# Mutating a nanobody against a Limnobacter thioredoxin family protein

The target was a thioredoxin family protein from an unclassified Limnobacter.

Target sequence, possibly one domain of the protein: MHYELPDWFKQTFLEIPADIQDAQTRGKKLLIFFHLDDCPYCAYLLQENFAQGANREKIESKFDVIAINVRGDLPVNWIDGTVYSEKQLARKLGVFATPAVLVMGPKPEVSKKIMGYKKPAVFMELLGF

Starting nanobody, numbered sequentially rather than by an antibody scheme: EVQLVESGGGLVQPGGSLRLSCAASGSISGINVMAWYRQAPGKGRELVAGILGADRTLYADSVKGRFTISRDNAKNTLYLQMNSLRPEDTAVYYCAFQPRDRRSSRSTRYWGQGTLVTVSS

All structures and binding outcomes here were computed by a prediction model, not measured.

## Val33Met

The predicted binding outlook for Val33Met was strongly positive. In the nanobody's CDR1 loop, Val33 had rested against the target's Phe13. Methionine kept that contact and also reached the target's Thr12, so the longer, more flexible side chain probably filled this patch better. The gain came even though the binder's Arg56 lost its salt bridge to target Asp22. This became the working design.

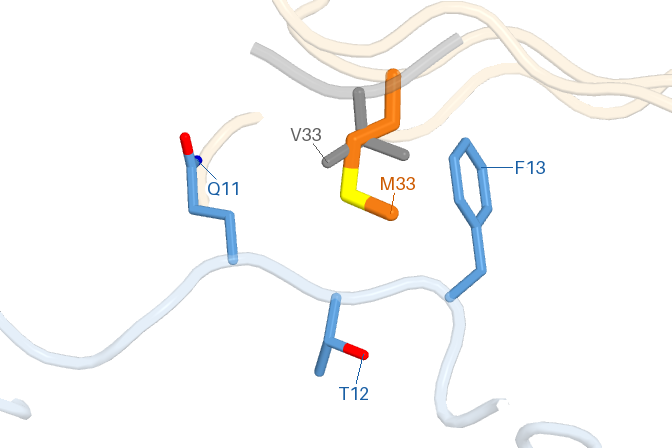
Val33Met beside target Gln11, Thr12 and Phe13, with the old side chain in gray, the new one in orange and target residues in blue. Here and below, any dashes link polar atoms that lie close in one sampled model; the discussion ignores those that don't recur across predictions.

## Asn32Arg + Gln98Lys + Arg102Lys

Versus the working design, Asn32Arg + Gln98Lys + Arg102Lys was predicted to be a much weaker binder. The model could not place it reliably, leaving only the old contacts as clues. In CDR1, Asn32 had hydrogen bonded to target Gln11. In CDR3, Gln98 had grazed target Leu74, while Arg102 had formed salt bridges with target Glu4 and Asp7.

Lysine retains the charge but lacks arginine's broad guanidinium group, which suits bridging two acids. That may have mattered, though either of the other mutations could have been responsible. None was kept.

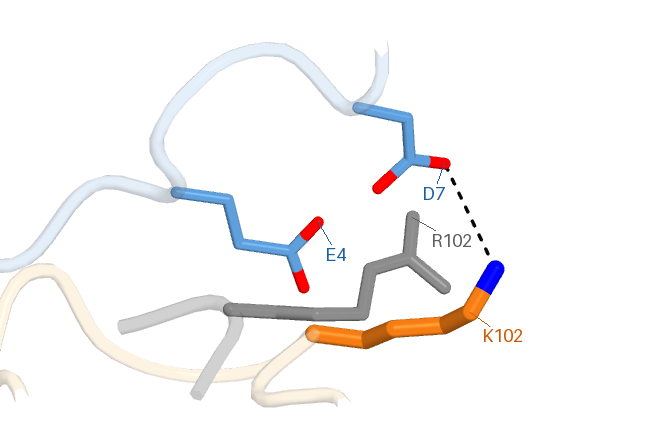
Arg102Lys with target Glu4 and Asp7.

## Pro99Gly + Ser104Arg + Ser105Asn

Predicted affinity went up with Pro99Gly + Ser104Arg + Ser105Asn, all in CDR3. Position 99 had no consistent target contact before or after. Ser104 had lain against target Tyr3 and bonded through its backbone to target Asn69. Asn105 took over both roles and hydrogen bonded to the backbone of target Asp37, leaving Arg104 only loosely engaged.

The pose shifted too: the binder's Leu52 and Leu58 settled against target Phe13, while its Asn32 lost the bond to target Gln11. Replacing a rigid proline with glycine may have let the loop rearrange, but no mutation was tested alone. All three entered the working design.

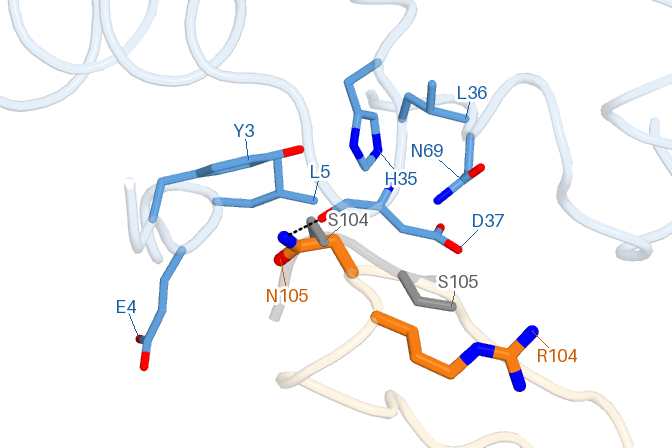
Ser104Arg and Ser105Asn among target residues including Tyr3, Asp37 and Asn69.

## Arg56Ser + Arg106Lys + Arg109Phe

For Arg56Ser + Arg106Lys + Arg109Phe, the computed binding outlook was strongly negative. Each arginine had hydrogen bonded to the target's backbone: Arg56 in CDR2 at Gln11, and Arg106 and Arg109 in CDR3 at Arg71 and Phe13, respectively. None of the replacements did so.

Ser56 made no lasting contact, Lys106 touched target Asp37 without the former salt bridge, and Phe109 lay against target Leu74 instead of Pro75. Losing these polar anchors together probably outweighed the new packing, and the design was dropped.

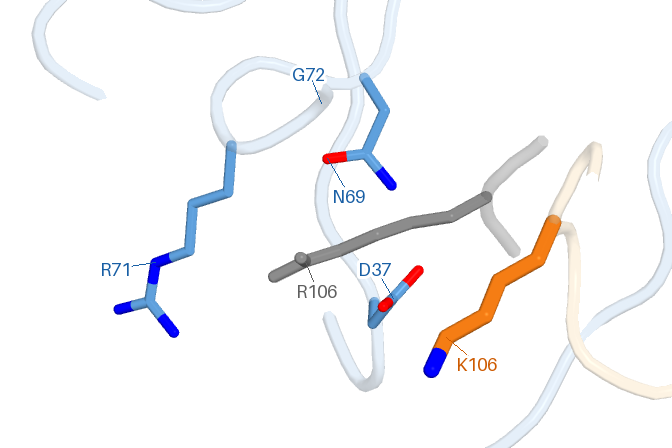
Arg106Lys with target Asp37, Asn69, Arg71 and Gly72.

## Leu52Phe

Compared with the working design, Leu52Phe was expected to be the weaker binder. Both side chains at this CDR2 position sat against target Gln11, Thr12 and Phe13, so the contacts did not explain the decline. A rigid ring may have fitted less comfortably in the same space. Leucine stayed.

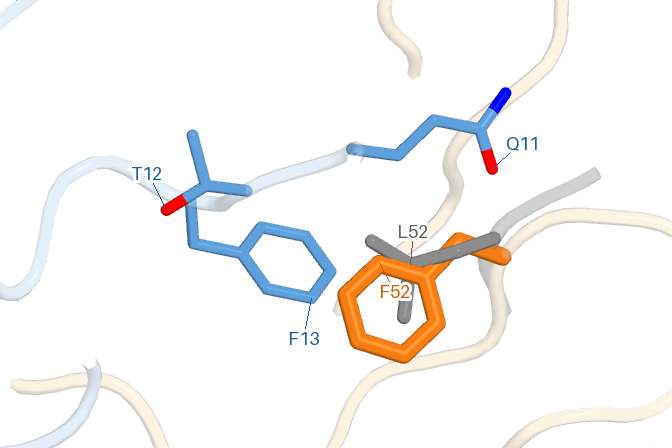
Leu52Phe beside target Gln11, Thr12 and Phe13.

## Leu58Met + Arg104Tyr

Predicted affinity fell with Leu58Met + Arg104Tyr. In CDR2, Met58 leaned on target Phe13 as leucine had. In CDR3, Tyr104 engaged more than arginine had, resting on target Asp37 and bonding through its backbone to target Asn69.

However, the binder's neighboring Asn105 lost its hydrogen bond to the Asp37 backbone. The tyrosine may have disturbed the loop, although its effect could not be separated from the methionine's. Neither mutation was carried forward.

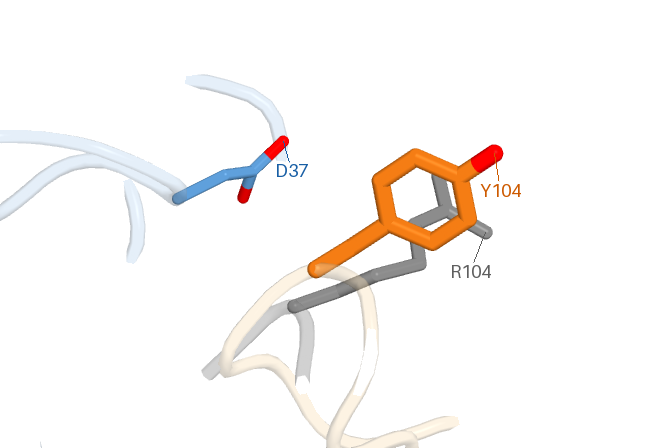
Arg104Tyr with target Asp37.

## Arg56Lys + Leu58Gln + Arg100Gly

The modelled binding outlook for Arg56Lys + Leu58Gln + Arg100Gly was sharply negative. Lys56 did not reproduce arginine's hydrogen bond to the backbone of target Gln11 and found no stable partner. Gln58 still met target Phe13, while Gly100 in CDR3 gave up a faint contact with target Leu5.

Elsewhere, the binder's Met33 came off target Thr12, and its Arg109 lost the bond to the Phe13 backbone. This suggested a looser hold on that whole segment, despite the conserved charge at position 56. The working design was unchanged.

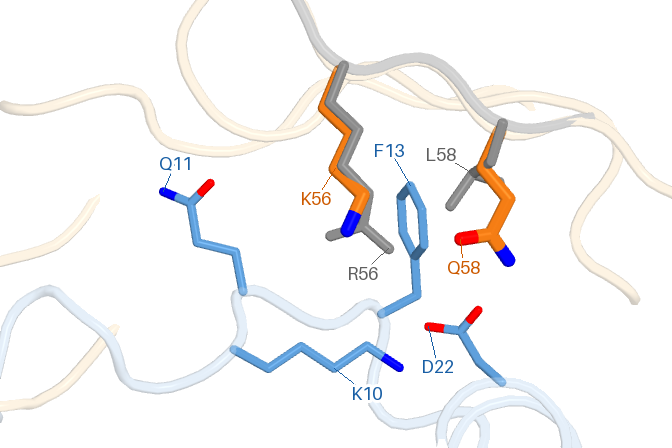
Arg56Lys and Leu58Gln with target Lys10, Gln11, Phe13 and Asp22.

## Arg103Ser

Against the working design, Arg103Ser was predicted to bind about equally well. This CDR3 arginine had no regular partner on the target, and serine only brushed the target's His2. With little to lose or gain, the side chain seemed to matter little. The mutation was not adopted.

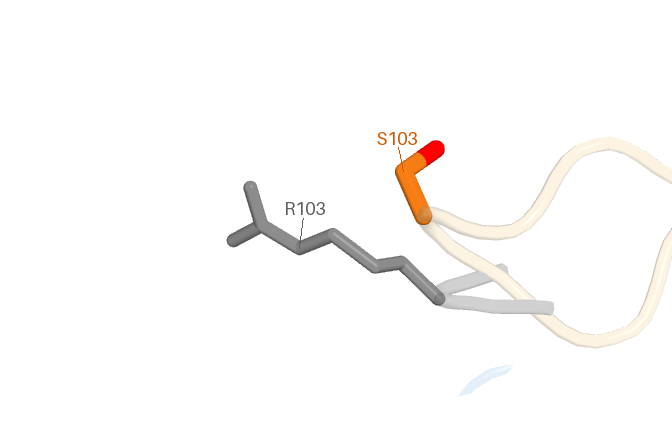
Arg103Ser, with no target residue near enough to draw.

## Ser107Phe

Predicted affinity went down with Ser107Phe. Both residues at this CDR3 position lay against target Leu74, a plausible partner for a hydrophobic ring. The differences appeared elsewhere: the binder's Met33 lost target Thr12, its Ala35 lost target Phe13, and its Arg102 lost the salt bridge to target Glu4.

The added bulk may have nudged the rest of the interface out of place, at a cost that a new contact between binder Arg104 and target His2 did not repay. Serine stayed.

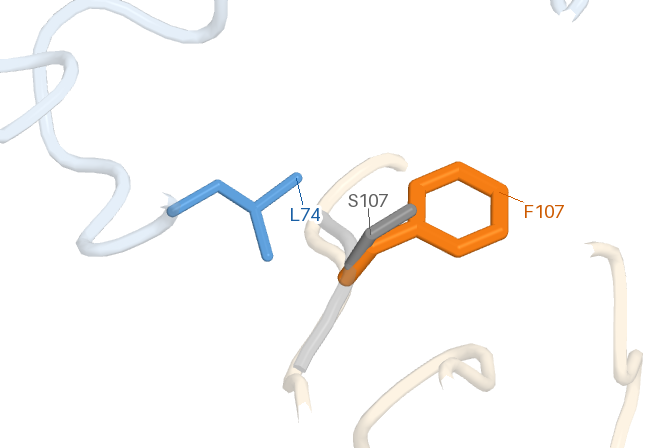
Ser107Phe beside target Leu74.

## Met34Val

The predicted binding outlook for Met34Val was neutral. Methionine and valine alike only skimmed target Phe13. Although this CDR1 position adjoins Met33, neighboring side chains often point in different directions, and this one probably faced mostly away from the target. The working design kept Met34.

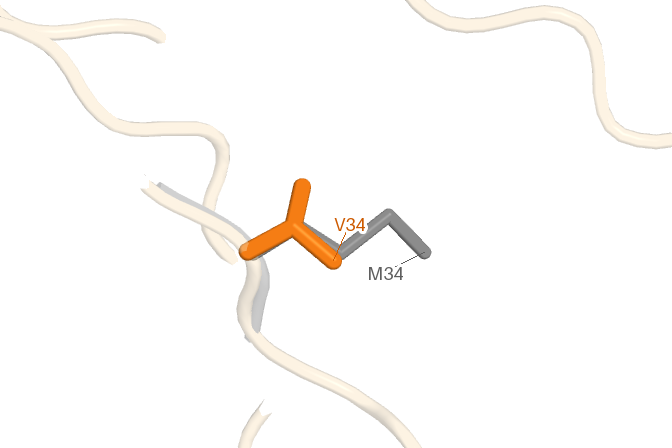
Met34Val, with no target residue within drawing range.

## Leu58Tyr + Arg104Gly + Arg106Tyr

Next to the working design, Leu58Tyr + Arg104Gly + Arg106Tyr was predicted to be a far weaker binder. No dependable pose emerged, so its contacts were unknown. Previously, Leu58 had rested on target Phe13, Arg104 had made only marginal contacts, and Arg106 had nestled against target Asp37, Asn69 and Arg71.

Tyrosine cannot replace Arg106's salt bridge to Asp37, which offered one explanation. Extra bulk at 58 or a floppier backbone at 104 could also have contributed. The design was set aside.

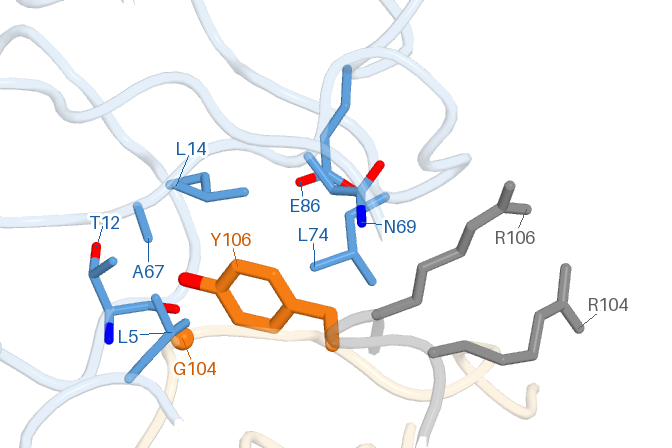
Arg106Tyr and Arg104Gly laid onto the working design's pose, with target residues including Leu5, Thr12, Asn69 and Leu74.

## Met34Asn + Leu58Gln

Predicted affinity rose with Met34Asn + Leu58Gln. Asn34 stayed at the fringe of target Phe13, and Gln58 traded leucine's packing on that ring for light contacts with target Phe13, Glu15 and Ala18.

The gains were at other binder residues. Asn32 regained its hydrogen bond to target Gln11, Arg56 settled against target Lys10, and Gln98 bonded to the backbone of target Thr12, though Asn105 lost its bond to target Asp37. The benefit was therefore probably indirect. Leu58Gln had also appeared in a much poorer design, so glutamine could not be called helpful on its own. Both mutations joined the working design.

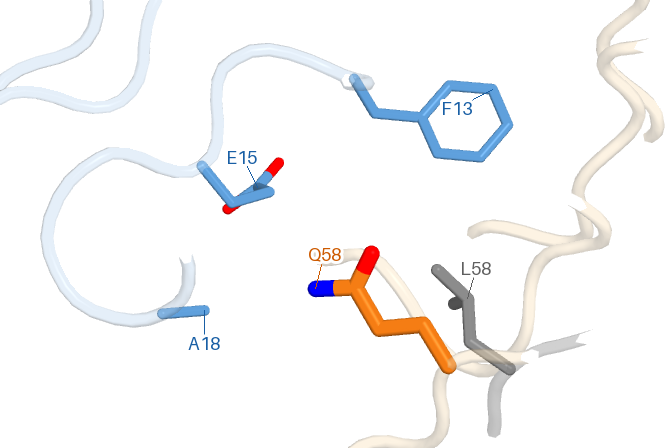
Leu58Gln with target Phe13, Glu15 and Ala18.

## Ile51Met + Arg56Tyr

For Ile51Met + Arg56Tyr, both in CDR2, the expected binding outlook was strongly negative. Position 51 hardly reached target Phe13 with either side chain. Tyr56 removed a potentially repulsive charge near target Lys10, but gave up arginine's packing there and its bond to the Gln11 backbone, merely grazing target Phe13 and Asp22.

The binder's Leu52 and Gln98 also lost contacts with target Thr12, while its Arg100 gained a salt bridge to target Asp7. Arginine's interactions at 56 seemed worth more than relief from the repulsion. Both mutations were discarded.

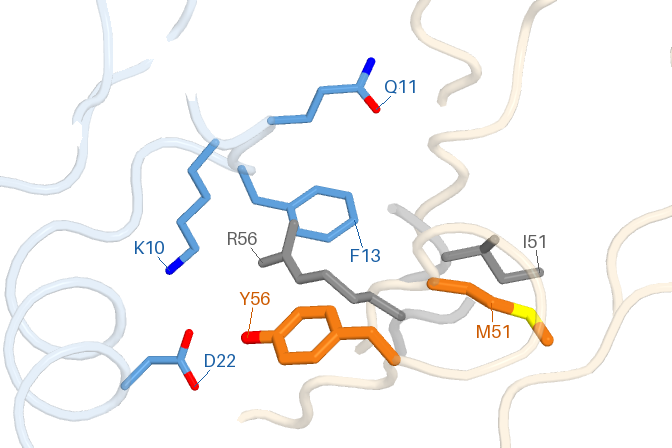
Ile51Met and Arg56Tyr with target Lys10, Gln11, Phe13 and Asp22.

## Ser107Phe, revisited

Versus the updated working design, Ser107Phe was predicted to be a roughly equal binder. Phenylalanine again took serine's place against target Leu74. The binder's Asn105 recovered its bond to the backbone of target Asp37, while its Arg106 lost packing on that same residue.

The earlier losses at binder Met33, Ala35 and Arg102 did not recur, suggesting that the ring's cost depended on the surrounding sequence. With no clear gain, serine was retained.

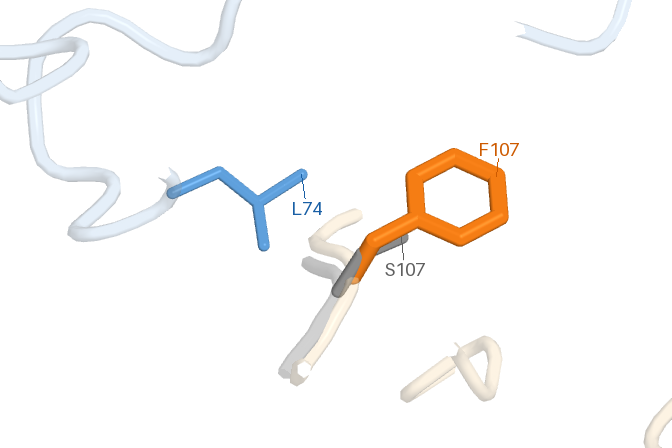
Ser107Phe and the target's Leu74.

## Ile51Phe

Predicted affinity stayed about the same with Ile51Phe. Like isoleucine, the ring made only glancing contact with target Phe13. The binder's Arg56 exchanged its packing on target Lys10 for a salt bridge to target Asp22, apparently an even trade. The mutation was not kept.

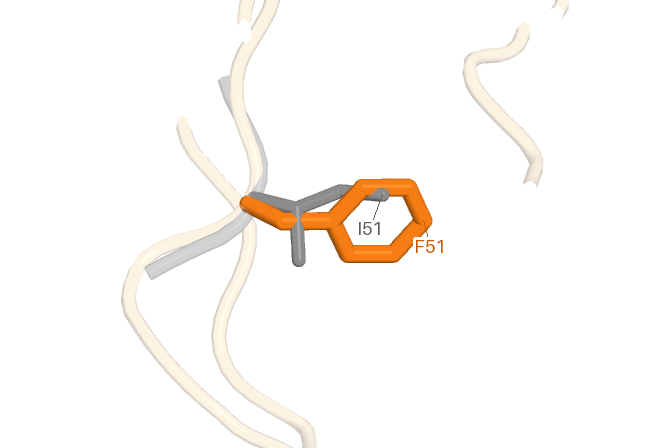
Ile51Phe, with no target residue close enough to show.

## The resulting nanobody and what the target favored

The best design overall carried Val33Met + Met34Asn + Leu58Gln + Pro99Gly + Ser104Arg + Ser105Asn. It was predicted to bind far better than the starting nanobody, and its interface was modelled with confidence.

Final sequence: EVQLVESGGGLVQPGGSLRLSCAASGSISGINMNAWYRQAPGKGRELVAGILGADRTQYADSVKGRFTISRDNAKNTLYLQMNSLRPEDTAVYYCAFQGRDRRRNRSTRYWGQGTLVTVSS

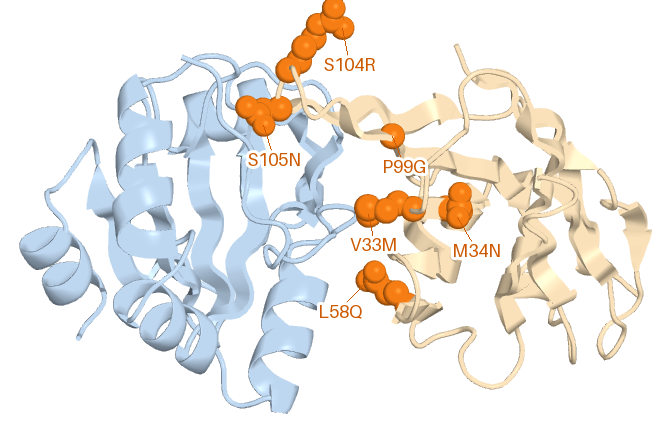
The whole final complex, with the target in pale blue, the binder in pale orange and side chains that differ from the start as orange spheres.

The predictions favored a binder that covered the target's Gln11, Thr12 and Phe13 with nonaromatic hydrophobic side chains: methionine at 33, alanine at 35 and leucine at 52. Met33 was the only improvement traced to a single mutation. Around this patch, the binder's Asn32, Arg56, Gln98 and Arg109 supplied hydrogen bonds, mostly to the target's backbone.

In CDR3, the predictions favored arginines facing acids, with Arg102 at target Glu4 and Asp7, and Arg106 at target Asp37. The preferred loop also had glycine at 99 and a small polar asparagine at 105, against target Tyr3. Binder positions 34, 51 and 103 tolerated the single mutations tried.

The models argued against phenylalanine at 52 and offered no reason for it at 107, where it was harmful or neutral. Above all, they discouraged replacing the arginines at 56, 102, 106 and 109. These were only changed alongside other residues, so their individual importance remained an inference, but every design that lost one was predicted to bind far worse, even when lysine preserved the charge.